# Side-chain substitutions in a nanobody against a PTS subunit IIA

The target was PTS lactose/cellobiose transporter subunit IIA from *Enterococcus asini*.

Target sequence: MENDIMQIIAFAGNARSLALKSIRAAKTGGEPEAASQLWQAQQDLKIAQKAHQRLLCQGATNELTFSLFLLHGEDHLMGALTTIDLAKELIDLYAMQNQLQQALEKLKEGESV

Starting nanobody, numbered sequentially along the chain: QVQLVESVGGLVQPGDSLRLSCAASGPNSGPKFLAWFRQVPGKEREFVSHIFSNGGRPYADSVEGRFTISRDSAKRTVYLQMNTLAPEDTAAYYCAASRYFSVRVEEEYRYKSWGQGTLVTVSS

Predicted complex (target, then binder):
């Protein structure tokens, strides 16, 4: 039980951190790095979700004790889920922005068409 | 205008391996982003895998650890190595291409070019 909560906290925390890092990579035009970091964030999220599912199964057969530790685990999991969902939108938005900025720079530096 | 040509599939036994390829051709520099999807008859098309440039290689949970996507940039070809095939893998396999970067690789609407599909049958 406590081991599953600790797995949720550790892997959801790492997933959230990687998702935020992936946004920063996309902001500076590092699209392959952003995709790699987001993919790894999703893998860590899967580990946290599996630990959460084990905890839910244990709760179905035993009474779960309400605790701050359990709440902390749930908060980390929800935070990672939300951050990854938003990171997907922001990475794609930055990729579009970078593409448009490159097109504008080409027009400003090149010969007229 | 990009044309995608999948290799011939086949009939195999459970536990066998099969390698599919998808070659891109057309007037442009070729597809930058290639993915594999599959469709079991009577079901919706589902994501199998995608390959990022130098990035991760996302796989559907049902194939992770058994399938491997790879790329030959010189030949503008992407491959799907399918190991430990099971009857559940019986489907039409499609190559799909997108011109633009996106991390939403599992969404069908992102892909504007599709191959005709190739049938892989895993006997029981």
């Amino acid at each position: 039980m406590e081991n599953d909560i600790m797995q949720i906290i550790a892997f959801a925390g790492n997933a959230r951190s990687l998702a935020l890092k992936s946004i920063r990579a996309a902001k500076t035009g590092g699209e392959p790095e952003a995709a790699s970091q987001l993919w790894q964030a999703q893998q860590d999220l899967k580990i946290a979700q599996k630990a959460h599912q084990r905890l839910l199964c244990q709760g179905a057969t035993n009474e779960l004790t309400f605790s701050l530790f359990l709440l902390h685990g749930e908060d980390h999991l929800m935070g990672a889920l939300t951050t990854i969902d938003l990171a997907k939108e922001l990475i794609d938005l930055y990729a579009m922005q970078n593409q448009l900025q490159q097109a504008l720079e080409k027009l400003k530096e090149g010969e007229s068409v | 205008q990009v044309q995608l040509v999948e290799s011939v599939g086949g009939l195999v036994q459970p536990g066998d391996s099969l390698r599919l390829s998808c070659a891109a051709s057309g007037p442009n520099s070729g597809p930058k982003f290639l993915a594999w999807f599959r469709q079991v008859p009577g079901k919706e098309r589902e994501f199998v895998s995608h390959i990022f440039s130098n990035g991760g290689r996302p796989y559907a949970d049902s194939v992770e650890g058994r399938f491997t996507i790879s790329r030959d940039s010189a030949k503008r070809t992407v491959y799907l190595q399918m190991n430990t095939l099971a009857p559940e893998d019986t489907a039409a396999y499609y190559c799909a291409a997108s011109r633009y970067f996106s991390v939403r690789v599992e969404e069908e609407y992102r892909y504007k070019s599709w191959g005709q599909g190739t049938l892989v049958t895993v006997s029981s």

All structures and outcomes were computed, and none was confirmed by experiment.

## 1. Mutant R104F/V105F/R110V

Introduced into the starting design, R104F/V105F/R110V produced a large loss in predicted binding. In the binder's CDR3, R104 had formed a salt bridge with target E89, while V105 and R110 had no stable contacts. The mutant could not be placed reliably on the target, and no single substitution could be blamed.

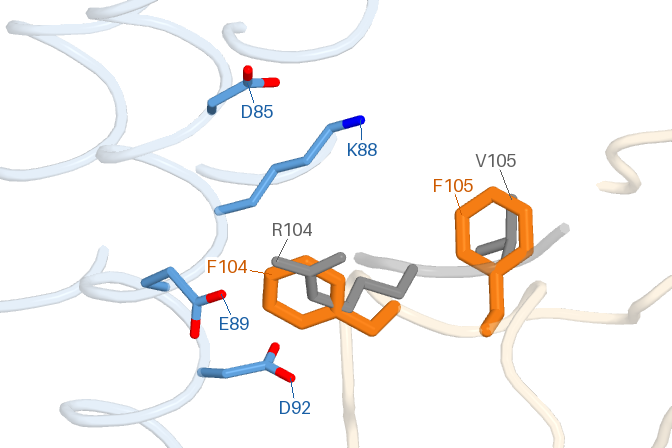
R104F and V105F near target K88, E89 and D92, with old side chains gray, new ones orange and target residues blue. Only one of the repeated predictions is pictured each time, with dashes for its possible hydrogen bonds; only those that persist from model to model count as bonds in the text.

## 2. Mutant G55N/F101I/R104T

Predicted affinity following G55N/F101I/R104T fell sharply, and no dependable pose emerged. Binder G55, in CDR2, had only grazed target P32, but F101, in CDR3, had rested against target E31, A35, I91 and A95. Losing that broad ring together with the salt bridge may have removed too much support.

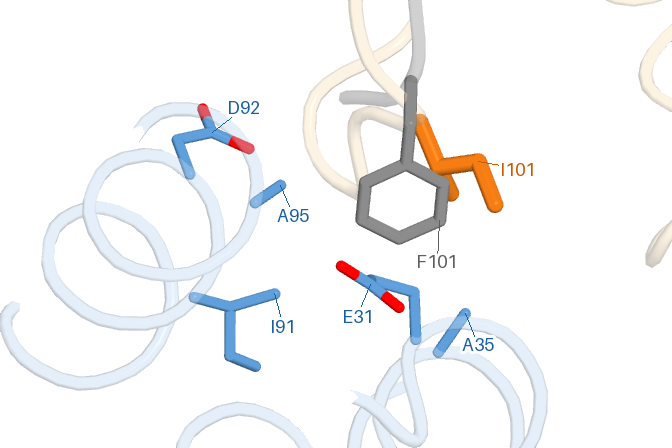
F101I beside target E31, A35, I91 and A95.

## 3. Mutant S53A/Y59F/F101G

Were the binder to take on S53A/Y59F/F101G, the predicted result would be a loss of binding. The pose was uncertain. The binder's CDR2 residues S53 and Y59 had scarcely reached target P32 and K46, so removal of the well-packed F101 side chain was the likeliest cause.

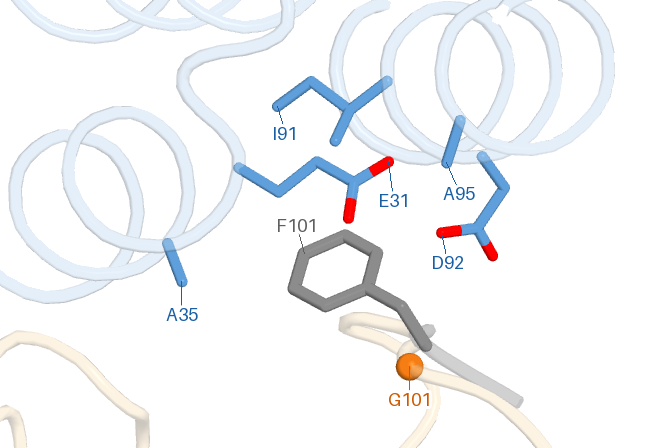
F101G, overlaid on the earlier pose, beside target E31, A35, I91 and A95.

## 4. Mutant R104L

The R104L mutant's predicted engagement with the target faded, leaving no reliable pose. Leucine could not form the salt bridge to target E89 and apparently offered too little in exchange.

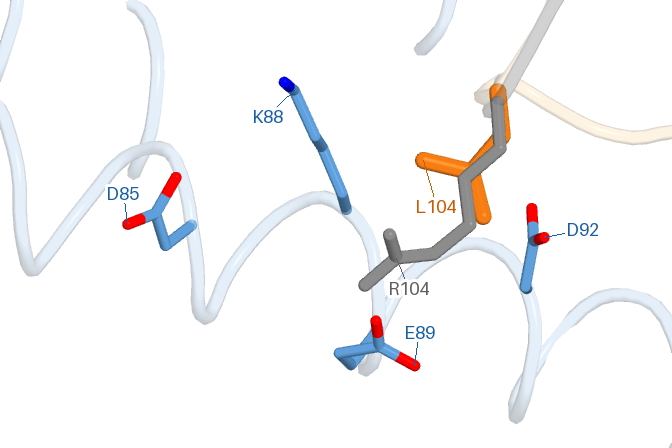
R104L near target D85, K88, E89 and D92.

## 5. Mutant F101I/V103Y/R104N

Introduced into the running best, still the starting design, F101I/V103Y/R104N produced a large predicted loss in binding. Binder V103 had nestled among target A35, L38, K88 and I91, its backbone hydrogen-bonded to target D92. Tyrosine may have been too bulky there, although the pose was unresolved and two other CDR3 contact residues had also changed.

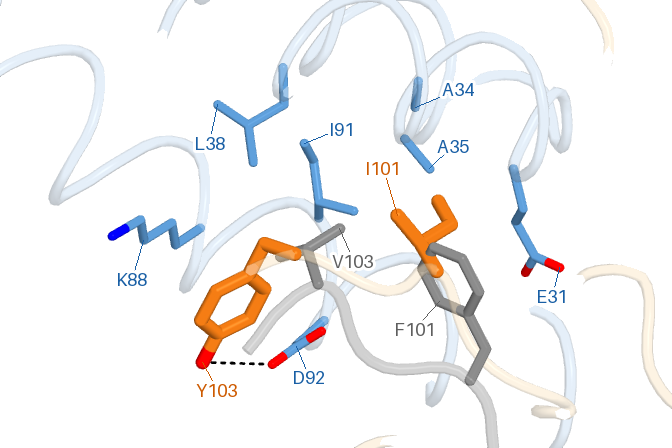
V103Y and F101I near target A35, L38, K88 and I91.

## 6. Mutant N28T/S102T/R104F

Predicted affinity following N28T/S102T/R104F increased, and this mutant became the running best. Binder T28, in CDR1, remained without steady contacts, and T102 kept the serine's hydrogen bond to target D92. F104 exchanged the salt bridge for packing against target K88, E89 and D92, while binder R110 gained a salt bridge to D92.

A flat ring can lie across the carbon portions of charged side chains, which may have suited this patch, though no substitution could be credited alone. R104F had also appeared in mutant 1, where R110 was replaced, so its effect plausibly depended on its companions.

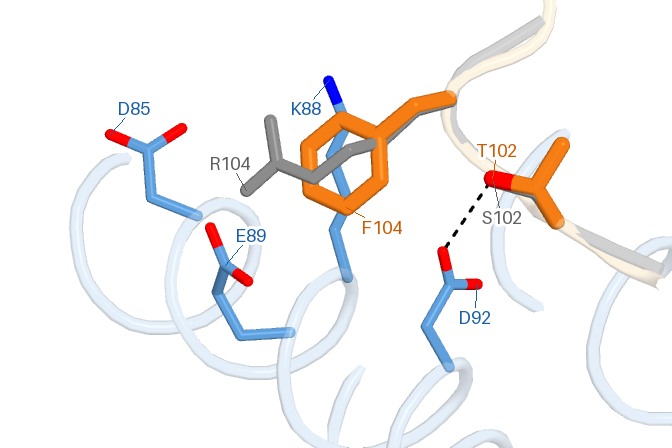
R104F and S102T beside target K88, E89 and D92.

## 7. Mutant G55S/P58F/Y59T

Were the binder to take on G55S/P58F/Y59T, the predicted result would be improved binding. In its CDR2, P58 had packed only against target W39, whereas F58 also reached target A35 and L38. Binder S55 and T59 merely brushed target S36 and W39. Wider hydrophobic coverage was the most plausible explanation, and all three substitutions were carried forward.

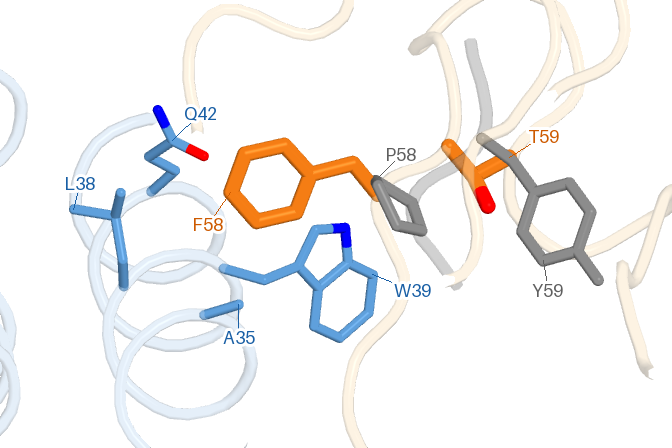
P58F and Y59T near target A35, L38 and W39.

## 8. Mutant T59L/Y100V/V103E

The T59L/Y100V/V103E mutant's predicted engagement faded drastically, and its position was uncertain. Binder T59 and Y100 had made only marginal contacts, with target W39 and Q99. Glutamate at 103 was the main suspect, since it would bring a charge against target L38 and I91, close to the acidic D92.

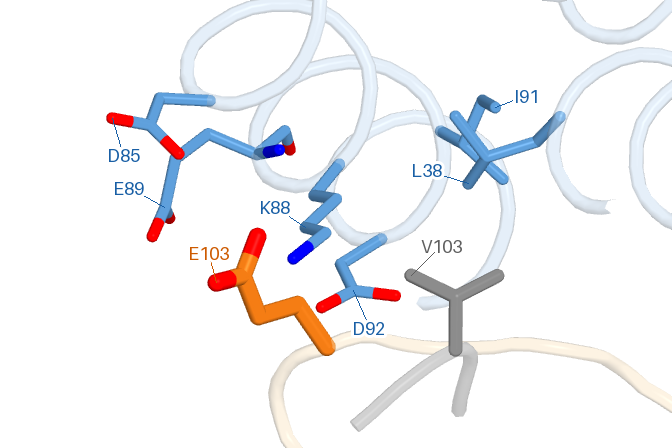
V103E among target L38, K88, I91 and D92.

## 9. Mutant V103H

Introduced into the running best, V103H produced a large loss in modelled binding, with no trustworthy pose. This lone substitution showed how sensitive the position was. A larger, polar ring probably fitted poorly among target L38, K88 and I91, and may have disturbed the backbone hydrogen bond to target D92.

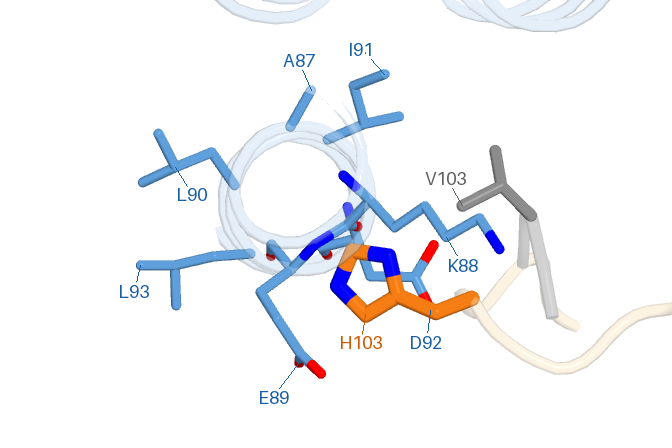
V103H, overlaid on the earlier pose, near target K88, I91 and D92.

## 10. Mutant R57K/F58L/F101Q

Predicted affinity following R57K/F58L/F101Q decreased steeply, and the complex was poorly defined. Binder R57 had hardly touched target W39, but F58 and F101 had both covered largely nonpolar surfaces around target A35. A smaller leucine and a polar glutamine probably could not match those rings.

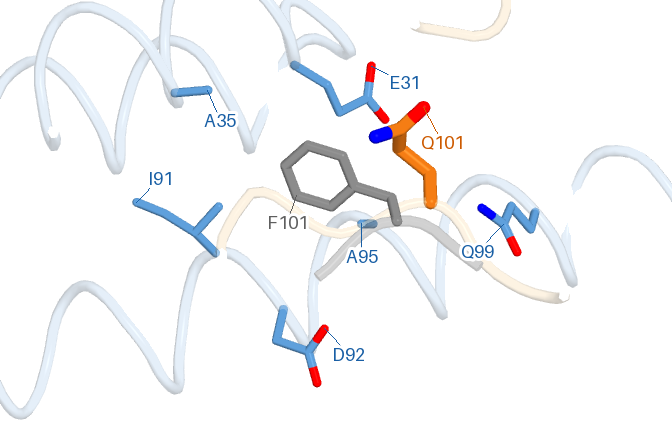
F101Q beside target E31, A35, I91 and A95.

## 11. Mutant S53N/Y100T/F104W

Were the binder to take on S53N/Y100T/F104W, a large loss of binding would be expected. Binder S53 had by now lain against target P32, Y100 at the edge of target Q99, and F104 across target K88, E89 and D92. Asparagine or tryptophan may have crowded its site, but without a reliable pose the cause stayed open.

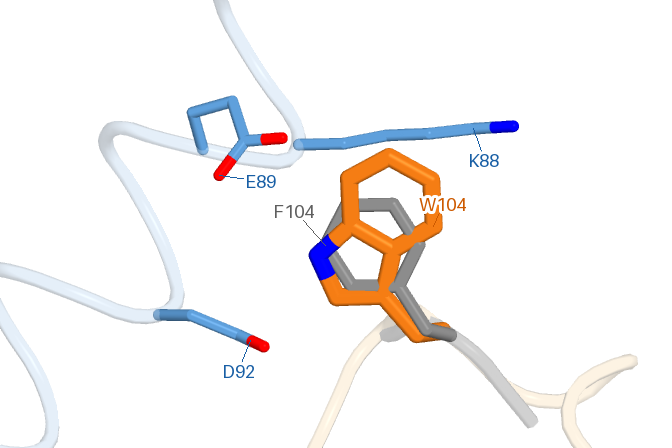
F104W beside target K88, E89 and D92.

## 12. Mutant S55Q/F101Y/T102M

The S55Q/F101Y/T102M mutant's predicted engagement weakened greatly, with no settled pose. Binder S55 had been peripheral. Methionine lacked the hydroxyl with which T102 could bond to target D92, and tyrosine added one to a ring packed near target I91 and A95. Either could have been costly.

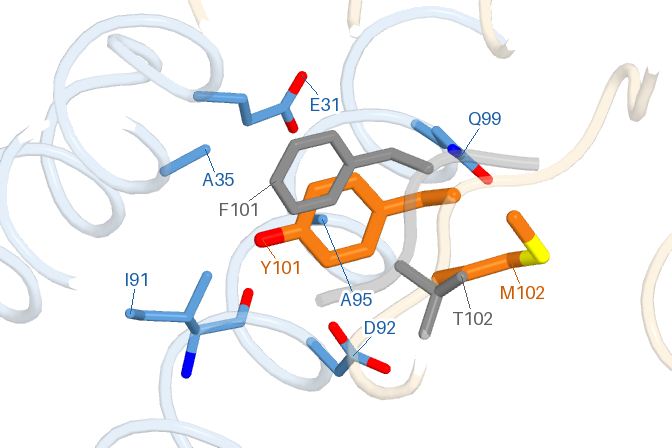
F101Y and T102M, overlaid on the earlier pose, near target I91, D92 and A95.

## 13. Mutant S53A/V103L/F104W

Introduced into the running best, S53A/V103L/F104W produced a large predicted loss in binding and an uncertain pose. The binder's side chain next to target P32 shrank, while both of those against target K88 grew. A tight fit around the CDR3 pair was a reasonable inference, though leucine and tryptophan were not tested singly.

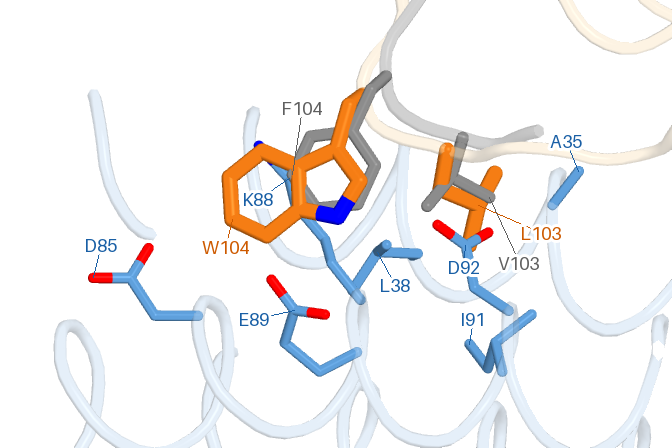
V103L and F104W near target L38, K88, I91 and D92.

## 14. Mutant F52L/S55G/F101Y

Predicted affinity following F52L/S55G/F101Y dropped heavily, and the binder could not be confidently positioned. Its F52, in CDR2, and F101 had both packed against target A35, while S55 had skimmed target S36. Both mutants carrying F101Y fared poorly, which suggested, without proving, that the added hydroxyl was unwelcome.

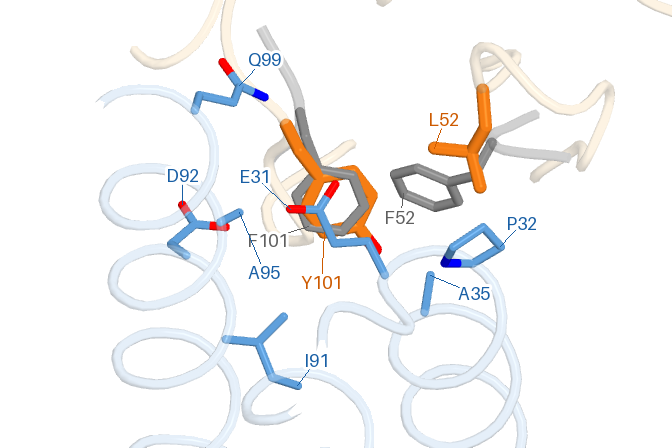
F101Y and F52L near target P32, A35 and I91.

## 15. Mutant G56T

Were the binder to take on G56T, the predicted result would be an improvement in binding. The CDR2 glycine had barely reached target P32 and S36, whereas threonine packed against target A35 and S36, probably filling a small gap. Binder Y100 also settled against target Q99, while framework D61 lost packing against target K46 but kept its salt bridge. This mutant became the running best.

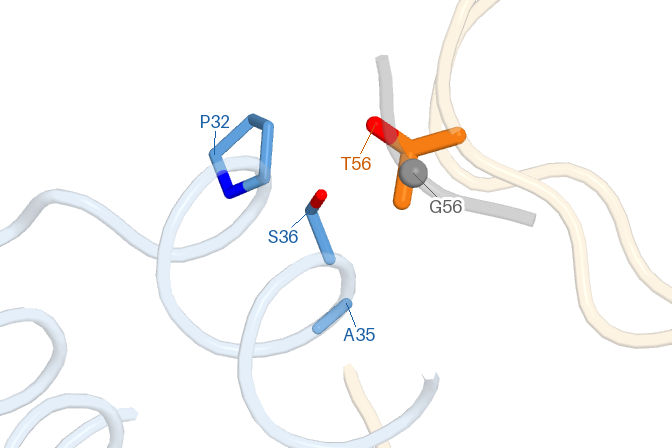
G56T beside target P32, A35 and S36.

## 16. Mutant F52Y

The F52Y mutant's predicted engagement faded. Tyrosine still packed against target A35, but binder F58 lost contact with target L38. The extra hydroxyl may have shifted the neighbouring CDR2 residues.

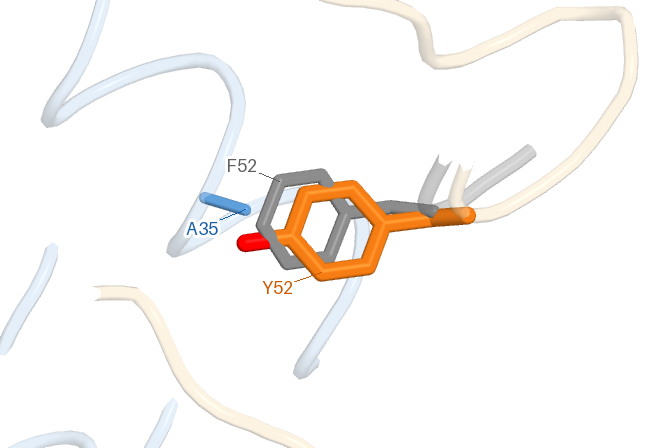
F52Y beside target A35.

## 17. Mutant Y111F

Introduced into the running best, Y111F produced a large loss in predicted binding. Neither residue at this CDR3 position touched the target steadily. Yet binder T56 lost target A35 and S36, and F58 lost target L38, although binder V103 gained A35. Direct contacts could not explain this; the hydroxyl may have helped hold the binder's loops in shape.

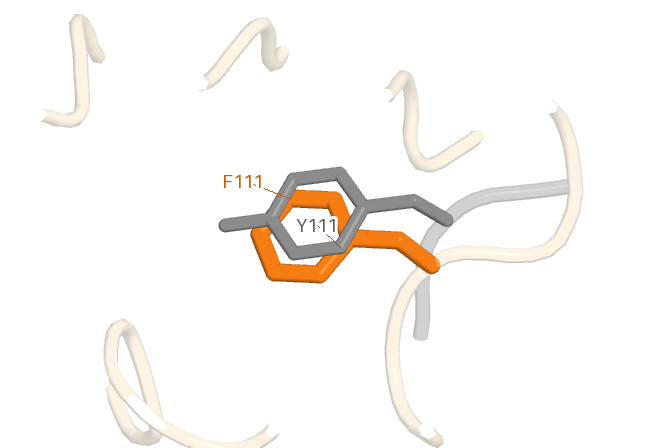
Y111F, with no target residue close enough to be drawn.

## 18. Mutant G30S/T59Y/V105F

Predicted affinity following G30S/T59Y/V105F was roughly maintained. Binder S30, in CDR1, made no steady contact and Y59 stayed marginal, but F105 newly packed against target W39. Binder F52 and N54 gained target P32, and F58 gained target S36, while T56 lost its packing and F58 left target L38. Gains and losses apparently cancelled, and the running best was retained.

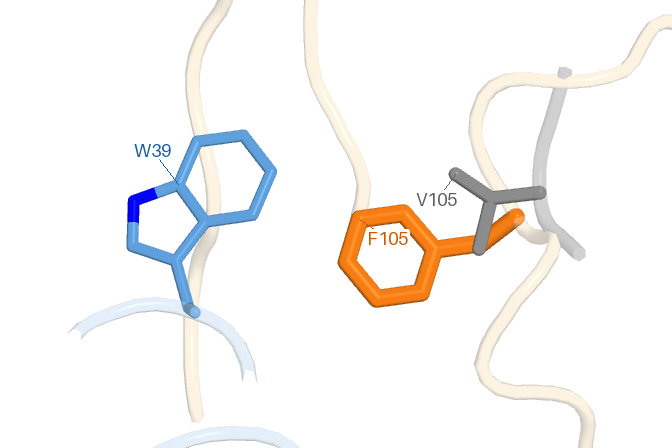
V105F beside target W39.

## 19. Mutant F101I/T102M/F104G

Were the binder to take on F101I/T102M/F104G, the predicted result would be a severe loss of binding. No reliable pose remained. Two CDR3 rings and the hydroxyl bonded to target D92 disappeared together, probably stripping away much of the loop's hold.

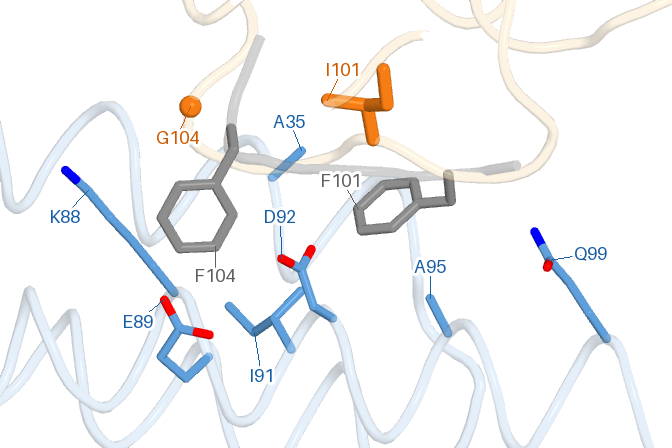
F101I and F104G near target A35, K88, E89 and I91.

## The resulting design

Mutant 15 was the best overall, combining N28T/S102T/R104F, G55S/P58F/Y59T and G56T. Its predicted binding was far better than that of the starting design, and its interface was modelled with moderate confidence.

Final sequence: QVQLVESVGGLVQPGDSLRLSCAASGPTSGPKFLAWFRQVPGKEREFVSHIFSNSTRFTADSVEGRFTISRDSAKRTVYLQMNTLAPEDTAAYYCAASRYFTVFVEEEYRYKSWGQGTLVTVSS

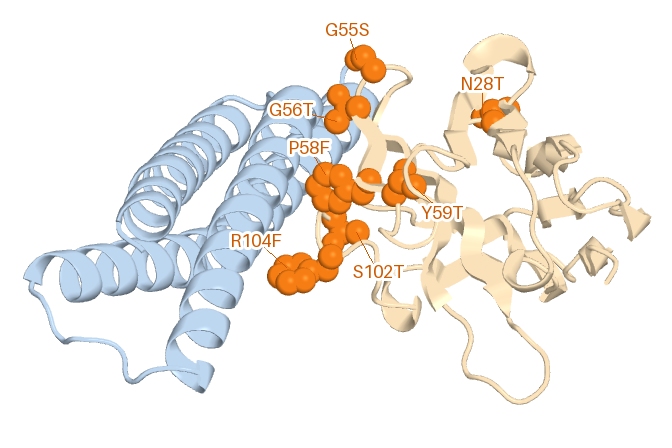
The final complex, with the target pale blue, the binder pale orange and side chains that differ from the start as orange spheres.

## What the predictions favor

The predictions favored close packing over two helical stretches of the target, E31 to W39 and K88 to Q99. In the binder's CDR3, that meant phenylalanine at 101 against target A35, I91 and A95, compact valine at 103 among target L38, K88 and I91, and phenylalanine at 104 across target K88, E89 and D92. Target D92 was the polar centre, engaged by the binder's small hydroxyl residue at 102, backbone at 103 and arginine at 110.

In CDR2, they favored phenylalanines at 52 and 58 and threonine at 56, which together covered target A35, S36, L38 and W39. At the margins, binder D61 paired with target K46, and Y100 rested against target Q99.

They argued against larger or polar residues at binder 103, leucine at 104, a hydroxyl on F52 and removal of the hydroxyl from Y111. Every mutant that replaced F101 or introduced W104 also fared worse, although always alongside other substitutions.